A binder at this site faces a mixed chemical problem: it must cover exposed hydrophobic side chains while accommodating the lysines, arginines and glutamates among them, whose charges are costly to remove from water. The target was a TRASH domain-containing protein from Thermoproteota, and the binder was a helical minibinder of 91 residues.

Target sequence, possibly a single domain of the protein: MVRNKRYKCIVCGRMFPEGQGIVLQRGGVTLTFHSKACAVKFFRLMVETIDEGEFKKVARSLVKEFEEALKRREKRKQI

Starting binder: SMIAIMAEFLLAILKAANRSGKYKKEIDKADRMLHEEPLKLVETYMMLAKLGIKVLEHDLADPDSDDSEEEKENDREVIKILKRLIKKLKQ

Predicted structure:
Amino acid sequence: MVRNKRYKCIVCGRMFPEGQGIVLQRGGVTLTFHSKACAVKFFRLMVETIDEGEFKKVARSLVKEFEEALKRREKRKQI
Amino acid sequence: SMIAIMAEFLLAILKAANRSGKYKKEIDKADRMLHEEPLKLVETYMMLAKLGIKVLEHDLADPDSDDSEEEKENDREVIKILKRLIKKLKQ
């Protein structure tokens, strides 16, 4: 493993070495912050940007998955 | 998952904001729950939100802080967001 990796803060552009700052990697997204303050600023803006419509999309997807599982269990009730 | 990303994000913020170490045990517990008990994700996110309010309020109360007014305002706004989130999750 290479320990010379550097990251660039997506909020302020400051470079920082691996092992310092904050690095988050989830779902093909990489978020990098050199400081708590930059991370907090991004968090605030991200939450303020997310609307109720995005929440509903996730909830509907889960409901759909449960409904499909229930249909597989209702094999004798198909009309 | 958006909730999982938000929980990891909040956890990372809390670790960075807990400079005094006052909340280390609570943060470590939330960290373990987040990574070892994924079926409790919403419960863990609620715990992180409540803890986040305490950690950020403690950080804002630091009389030796060199934080800019903008940085303090962002902290205050996140506290408001976390309080609103807790109320919505209890509906």
């Amino acid at each position: 493993m290479v320990r010379n990796k550097r990251y660039k803060c997506i909020v302020c552009g400051r470079m920082f070495p691996e092992g310092q700052g904050i690095v988050l990697q989830r779902g093909g997204v990489t978020l990098t912050f050199h400081s708590k303050a930059c991370a907090v600023k991004f968090f605030r803006l991200m939450v303020e940007t997310i609307d109720e419509g995005e929440f509903k999309k996730v909830a509907r997807s889960l409901v759909k998955e449960f409904e499909e599982a229930l249909k597989r269990r209702e094999k004798r009730k198909q009309i | 998952s958006m909730i999982a990303i938000m929980a990891e994000f909040l956890l990372a913020i809390l670790k960075a904001a807990n400079r005094s170490g006052k909340y280390k045990k609570e943060i470590d517990k939330a960290d373990r729950m987040l990574h070892e008990e994924p079926l409790k994700l919403v419960e863990t996110y609620m715990m992180l939100a409540k803890l986040g309010i305490k950690v950020l309020e403690h950080d804002l109360a630091d009389p030796d802080s060199d934080d800019s007014e903008e940085e303090k305002e962002n902290d205050r706004e996140v506290i408001k967001i976390l309080k609103r989130l807790i109320k919505k999750l209890k509906q």

All structures and binding outcomes here were predicted by computer, and none was measured. Each trial altered the baseline, meaning the best design up to that point, and substitutions were carried forward only where stated.

Following L85Q, in binder helix 4, the complex was predicted to be more stable. Leucine had made no consistent target contact, and glutamine only grazed target V47, while binder M6 lost its packing against target F43 and M46. These contacts did not explain the gain, although a polar side chain may have suited a position with little to bury. L85Q entered the baseline.

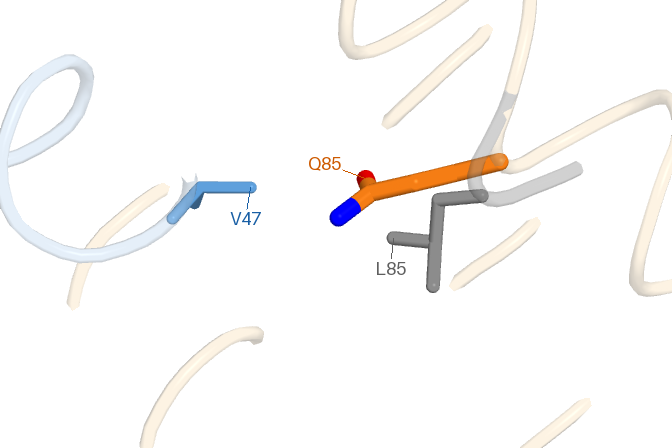
L85Q near target V47, with the old side chain in gray, the new one in orange and target residues in blue. In every panel, a dashed line is a polar contact in that particular model; the text counts only contacts that most of the models share.

M2Y with Q85W appeared detrimental to predicted binding. In helix 1, methionine had rested against target I50 and E54, whereas tyrosine hardly reached I50. Tryptophan gained packing against target F43, V47 and F55, so added contact alone did not ensure improvement. Either substitution could have caused the decline.

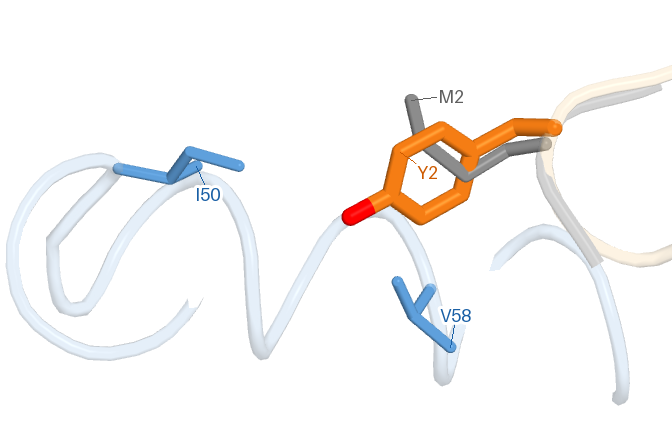
M2Y near target I50 and V58, with the old binder overlaid on the new pose.

The sequence containing F9I was predicted to bind more tightly. This helix 1 position sat in a hydrophobic patch, where isoleucine kept target L24, L31, F42, F43 and M46 but gave up F33 and A39. Binder M6 also regained target M46, among other shifts. The smaller side chain perhaps let the helix settle more comfortably, and F9I was kept.

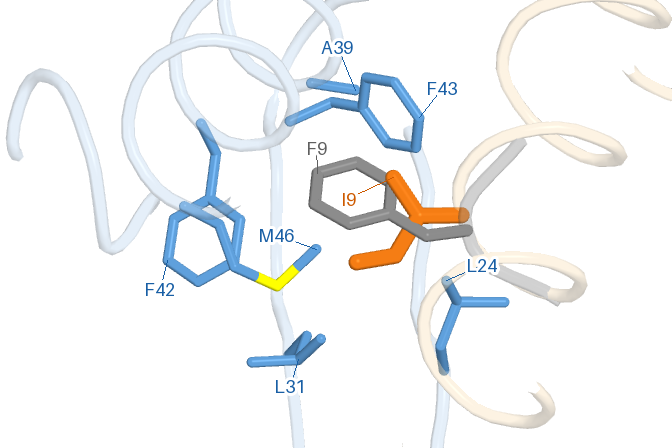
F9I among target L24, L31, A39, F42, F43 and M46, with the old binder overlaid on the new pose.

The Y45A variant's affinity was estimated to be far lower than the baseline's. Tyrosine, in helix 3, had only brushed target F43, and alanine made no lasting contact. So light a touch hardly explained the loss; the ring may have supported the binder's own fold.

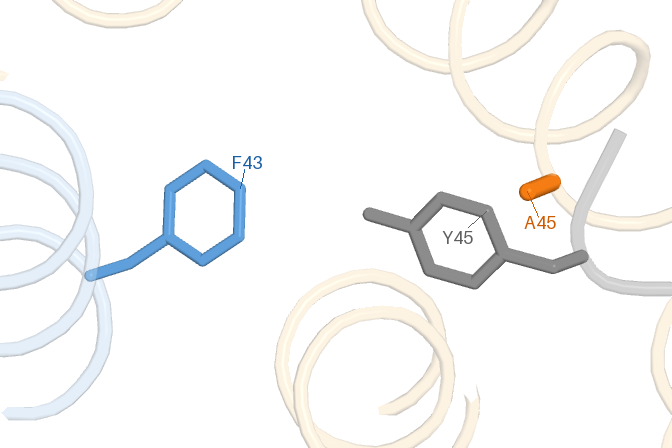
Y45A near target F43.

The next trial introduced A4Y, and predicted affinity was maintained. Both side chains lay against target R26 from helix 1, so the ring apparently added little to what a methyl group supplied.

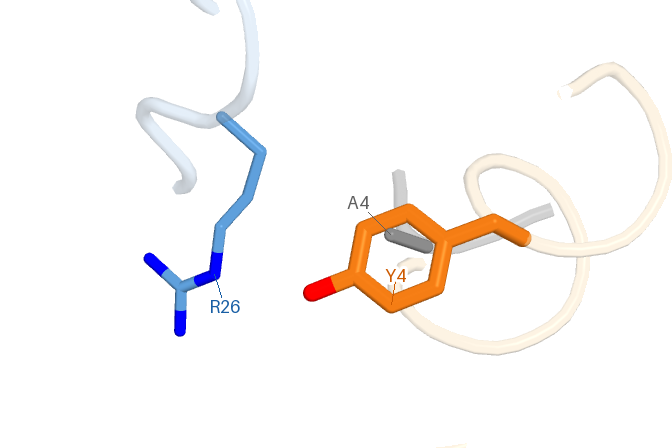
A4Y beside target R26.

Following E8H, the modelled complex was about equally stable. Glutamate in helix 1 had formed a salt bridge with target R26; histidine kept the packing and made a hydrogen bond instead. Contacts also shifted elsewhere, but the result suggested that a negative charge was dispensable here.

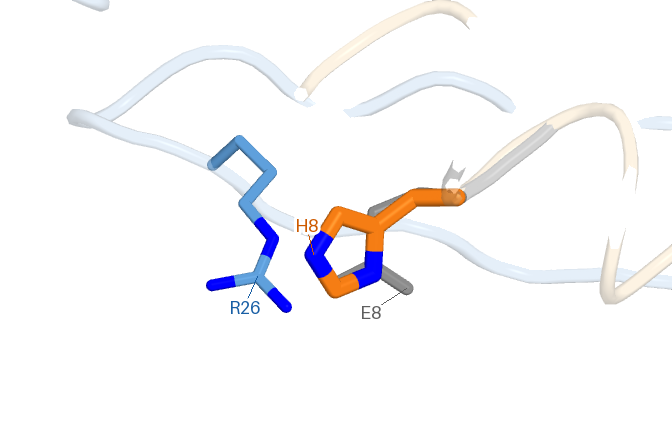
E8H beside target R26, with the old binder overlaid on the new pose.

E8Q with L82V appeared harmful to computed binding. Glutamine stayed against target R26 without the salt bridge. In helix 4, valine still met target F43, as leucine had, but binder V78 lost target R44. The cost could have come from the shorter valine, or from glutamine lacking the polar bond that glutamate and histidine had each made.

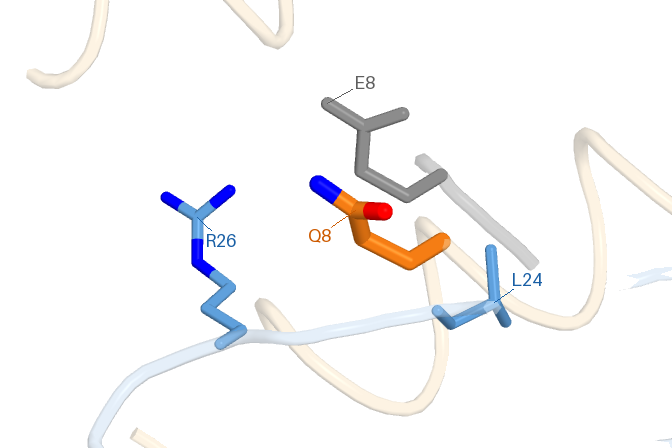
E8Q near target L24 and R26.

The sequence containing I3L and R32K was expected to bind about as tightly as the baseline. Neither position, in helices 1 and 2 respectively, held a target contact before or after. Both substitutions also preserved side-chain character, which probably made them easy to tolerate.

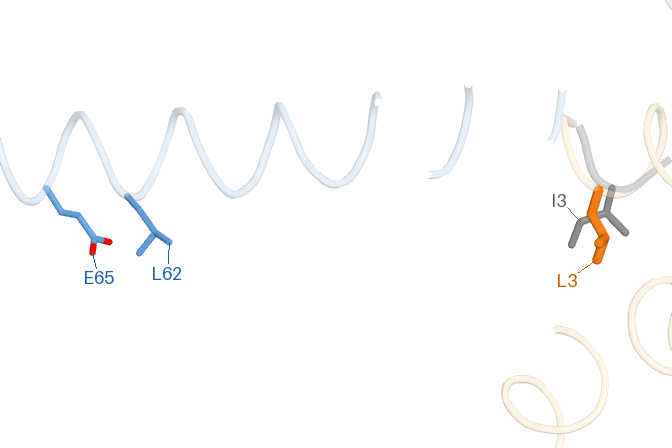
I3L with target L62 and E65.

The I81V variant's affinity was estimated to be close to the baseline's. Isoleucine in helix 4 had leaned on target R44 and V47, while valine, one carbon smaller, kept only V47. That particular contact with R44 therefore seemed to contribute little.

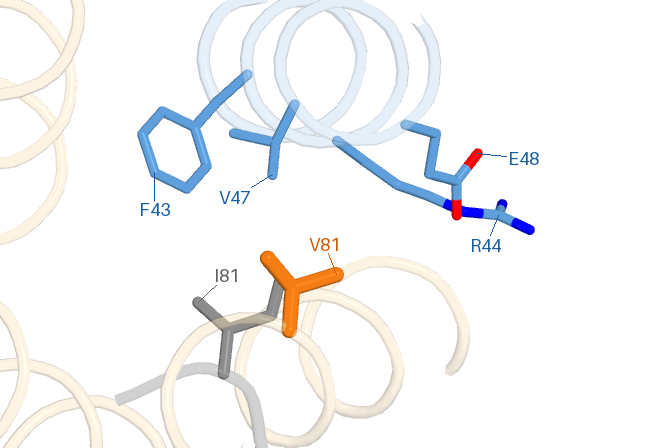
I81V near target F43, R44, V47 and E48.

With I3M, predicted affinity held steady. Methionine, like isoleucine, found no regular partner on the target from this helix 1 position, consistent with the earlier tolerance of leucine.

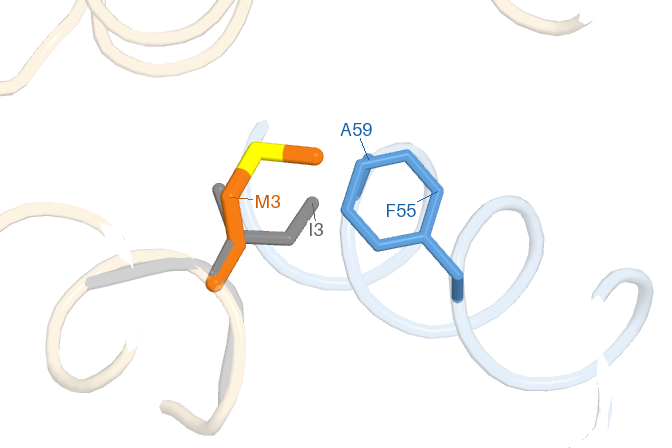
I3M with target F55 and A59, the old binder overlaid on the new pose.

Following A17Q and L82V, the complex was predicted to be far less stable. Glutamine in helix 1 kept alanine's packing against target K36 and added a hydrogen bond, while position 82 still met target F43. Binder I81 shifted from target R44 to E48. Glutamine may have crowded a tight spot, or valine may have filled its space poorly. L82V had now appeared in two losing pairs, which made it suspect without isolating its effect.

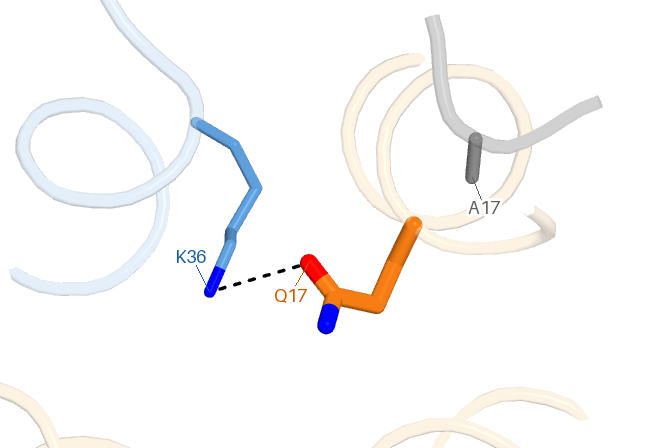
A17Q beside target K36.

I81L with K88I appeared highly beneficial to predicted binding. Both lay in helix 4. Leucine retained target R44 and V47 and added E48. Where lysine had only skimmed target F55, isoleucine settled against E52, F55 and K56. Binder I3 also gained target F55 and A59, and binder M6 regained target F43. Better burial of the F55 ring was a plausible explanation, though neither substitution could be credited alone. Both joined the baseline.

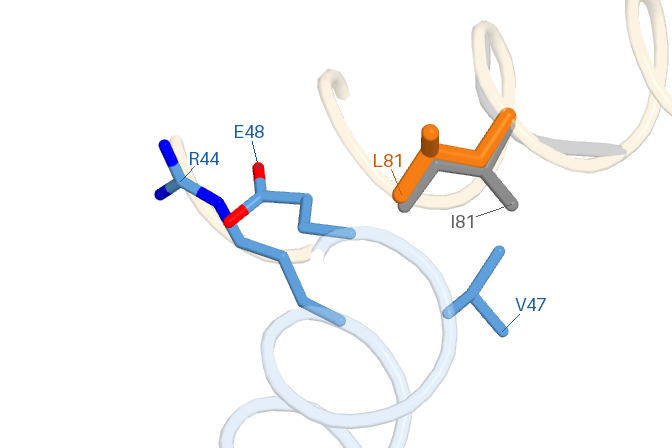
I81L near target R44, V47 and E48, with the old binder overlaid on the new pose.

The sequence containing E73Q and Q85Y was predicted to bind more loosely. Position 73, in helix 4, lost its faint contact with target R44. Binder Q85 by now rested on target F55; tyrosine reached V47 and E52 as well, but binder I88 lost F55 and M6 lost target F43. The ring may have displaced useful packing, although, like tryptophan earlier, it was tested only in a pair.

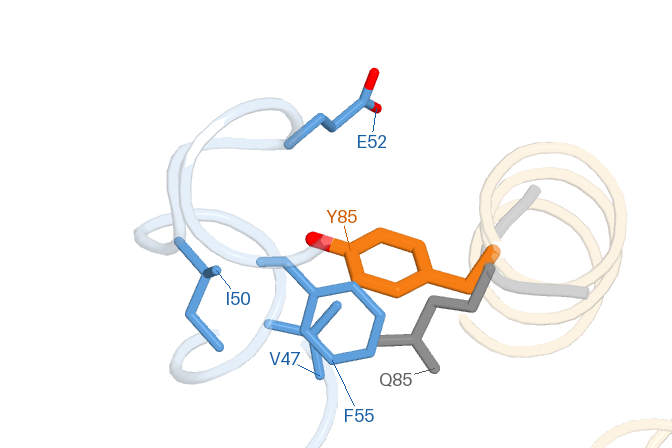
Q85Y among target V47, I50, E52 and F55.

The affinity of the variant with A12L and L81Y was estimated to be below the baseline's. Alanine in helix 1 had fitted against the target's strand residues I22 and L24, whereas leucine met only I22, and binder I9 lost L24 too. Tyrosine kept target V47 and E48 but lost R44. Since I81V had shed R44 without apparent cost, excess bulk at either position seemed the likelier cause.

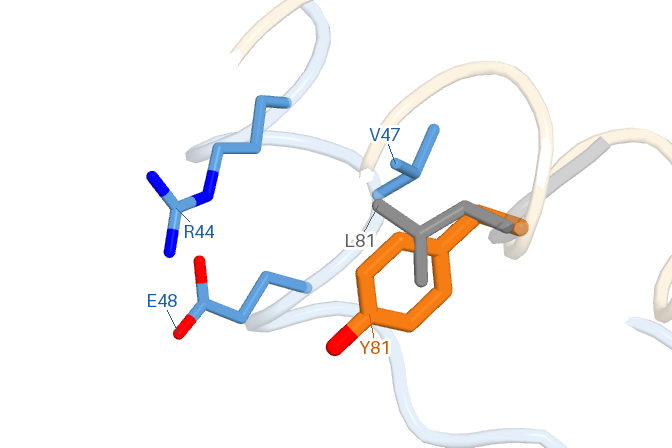
L81Y near target R44, V47 and E48.

V42S came next, and predicted affinity worsened. Valine in helix 3 had nestled against target A59, L62 and V63, while serine made only glancing contact with A59 and V63. Binder M6 and L39 also lost some packing. A small hydroxyl-bearing side chain was probably a poor cover for this nonpolar surface.

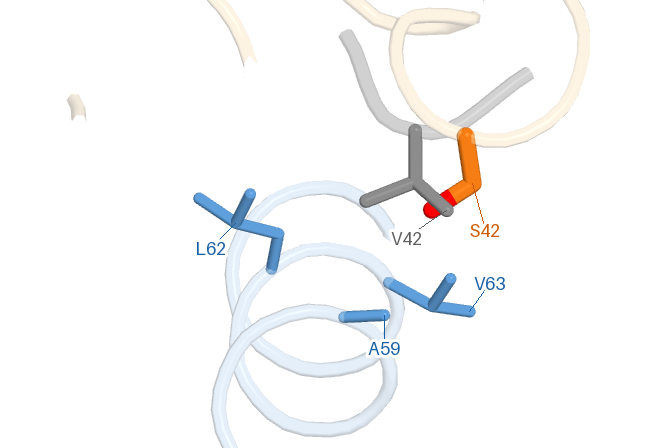
V42S near target A59, L62 and V63.

Following N74E, the computed stability of the complex was essentially unchanged. Asparagine in helix 4 had hydrogen-bonded to target R44; glutamate formed a salt bridge with it and lay against both K41 and R44. Binder E70 meanwhile lost its salt bridge to target K41, so one charge pair may simply have replaced another.

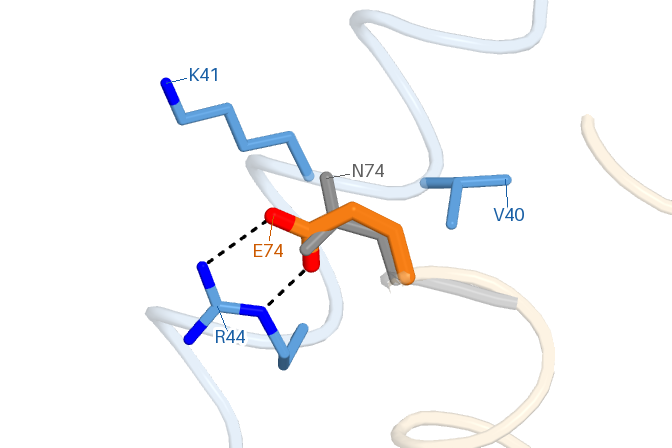
N74E near target V40, K41 and R44.

V78D appeared severely detrimental to predicted binding. Valine in helix 4 had pressed against target F43 and R44. Aspartate formed a salt bridge with R44 but gave up that packing, while binder M6 lost target F43 and binder I9 lost target M46. The new charge pair probably could not repay the cost of placing a carboxylate against a hydrophobic patch.

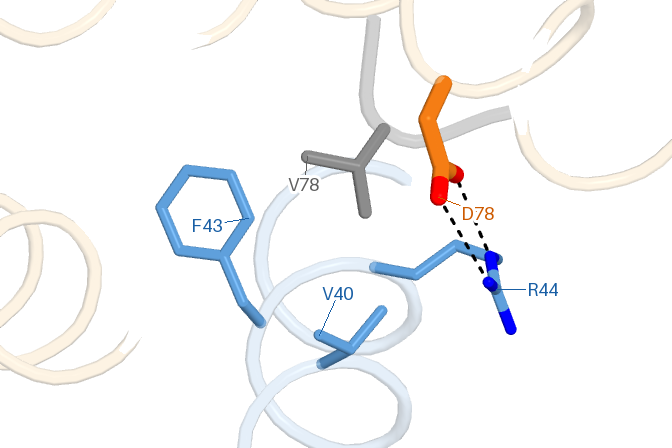
V78D near target V40, F43 and R44.

The best design overall carried F9I, I81L, L85Q and K88I. It was predicted to bind far better than the starting binder, and its interface was modelled with confidence.

Final binder: SMIAIMAEILLAILKAANRSGKYKKEIDKADRMLHEEPLKLVETYMMLAKLGIKVLEHDLADPDSDDSEEEKENDREVIKLLKRQIKILKQ

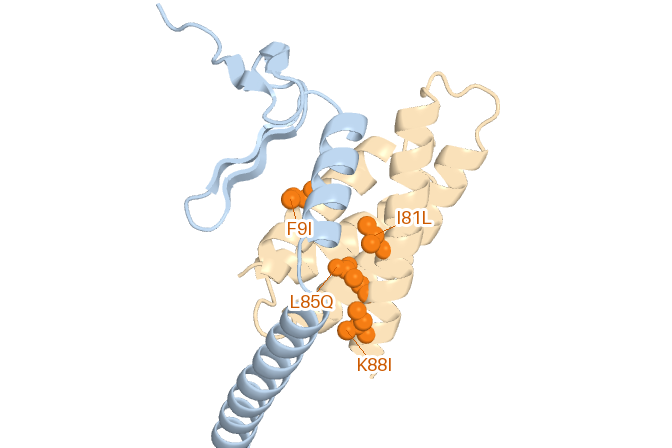
The final complex, with the target in pale blue, the binder in pale orange and side chains that differ from the start as orange spheres.

For this target, the predictions favored closely fitted hydrophobic side chains, mostly of moderate size. Binder M6, I9, I13, V78 and L82 surrounded target F43, with isoleucine preferred to phenylalanine at position 9. Binder L81 and I88, favored as a pair, covered target V47 and F55, while binder V42 covered target A59, L62 and V63. Tyrosine at binder position 45 was much preferred to alanine, and glutamine at 85 to leucine.

Around that core, the predictions accepted either charged or neutral hydrogen-bonding partners at binder positions 8 and 74, facing target R26 and R44. They disfavored trading nonpolar packing for serine at 42 or aspartate at 78, even when the latter gained a salt bridge. With less certainty, because the evidence came from paired substitutions, they also argued against aromatic rings at binder positions 2, 81 and 85, enlarging the alanines at 12 and 17, and shortening L82.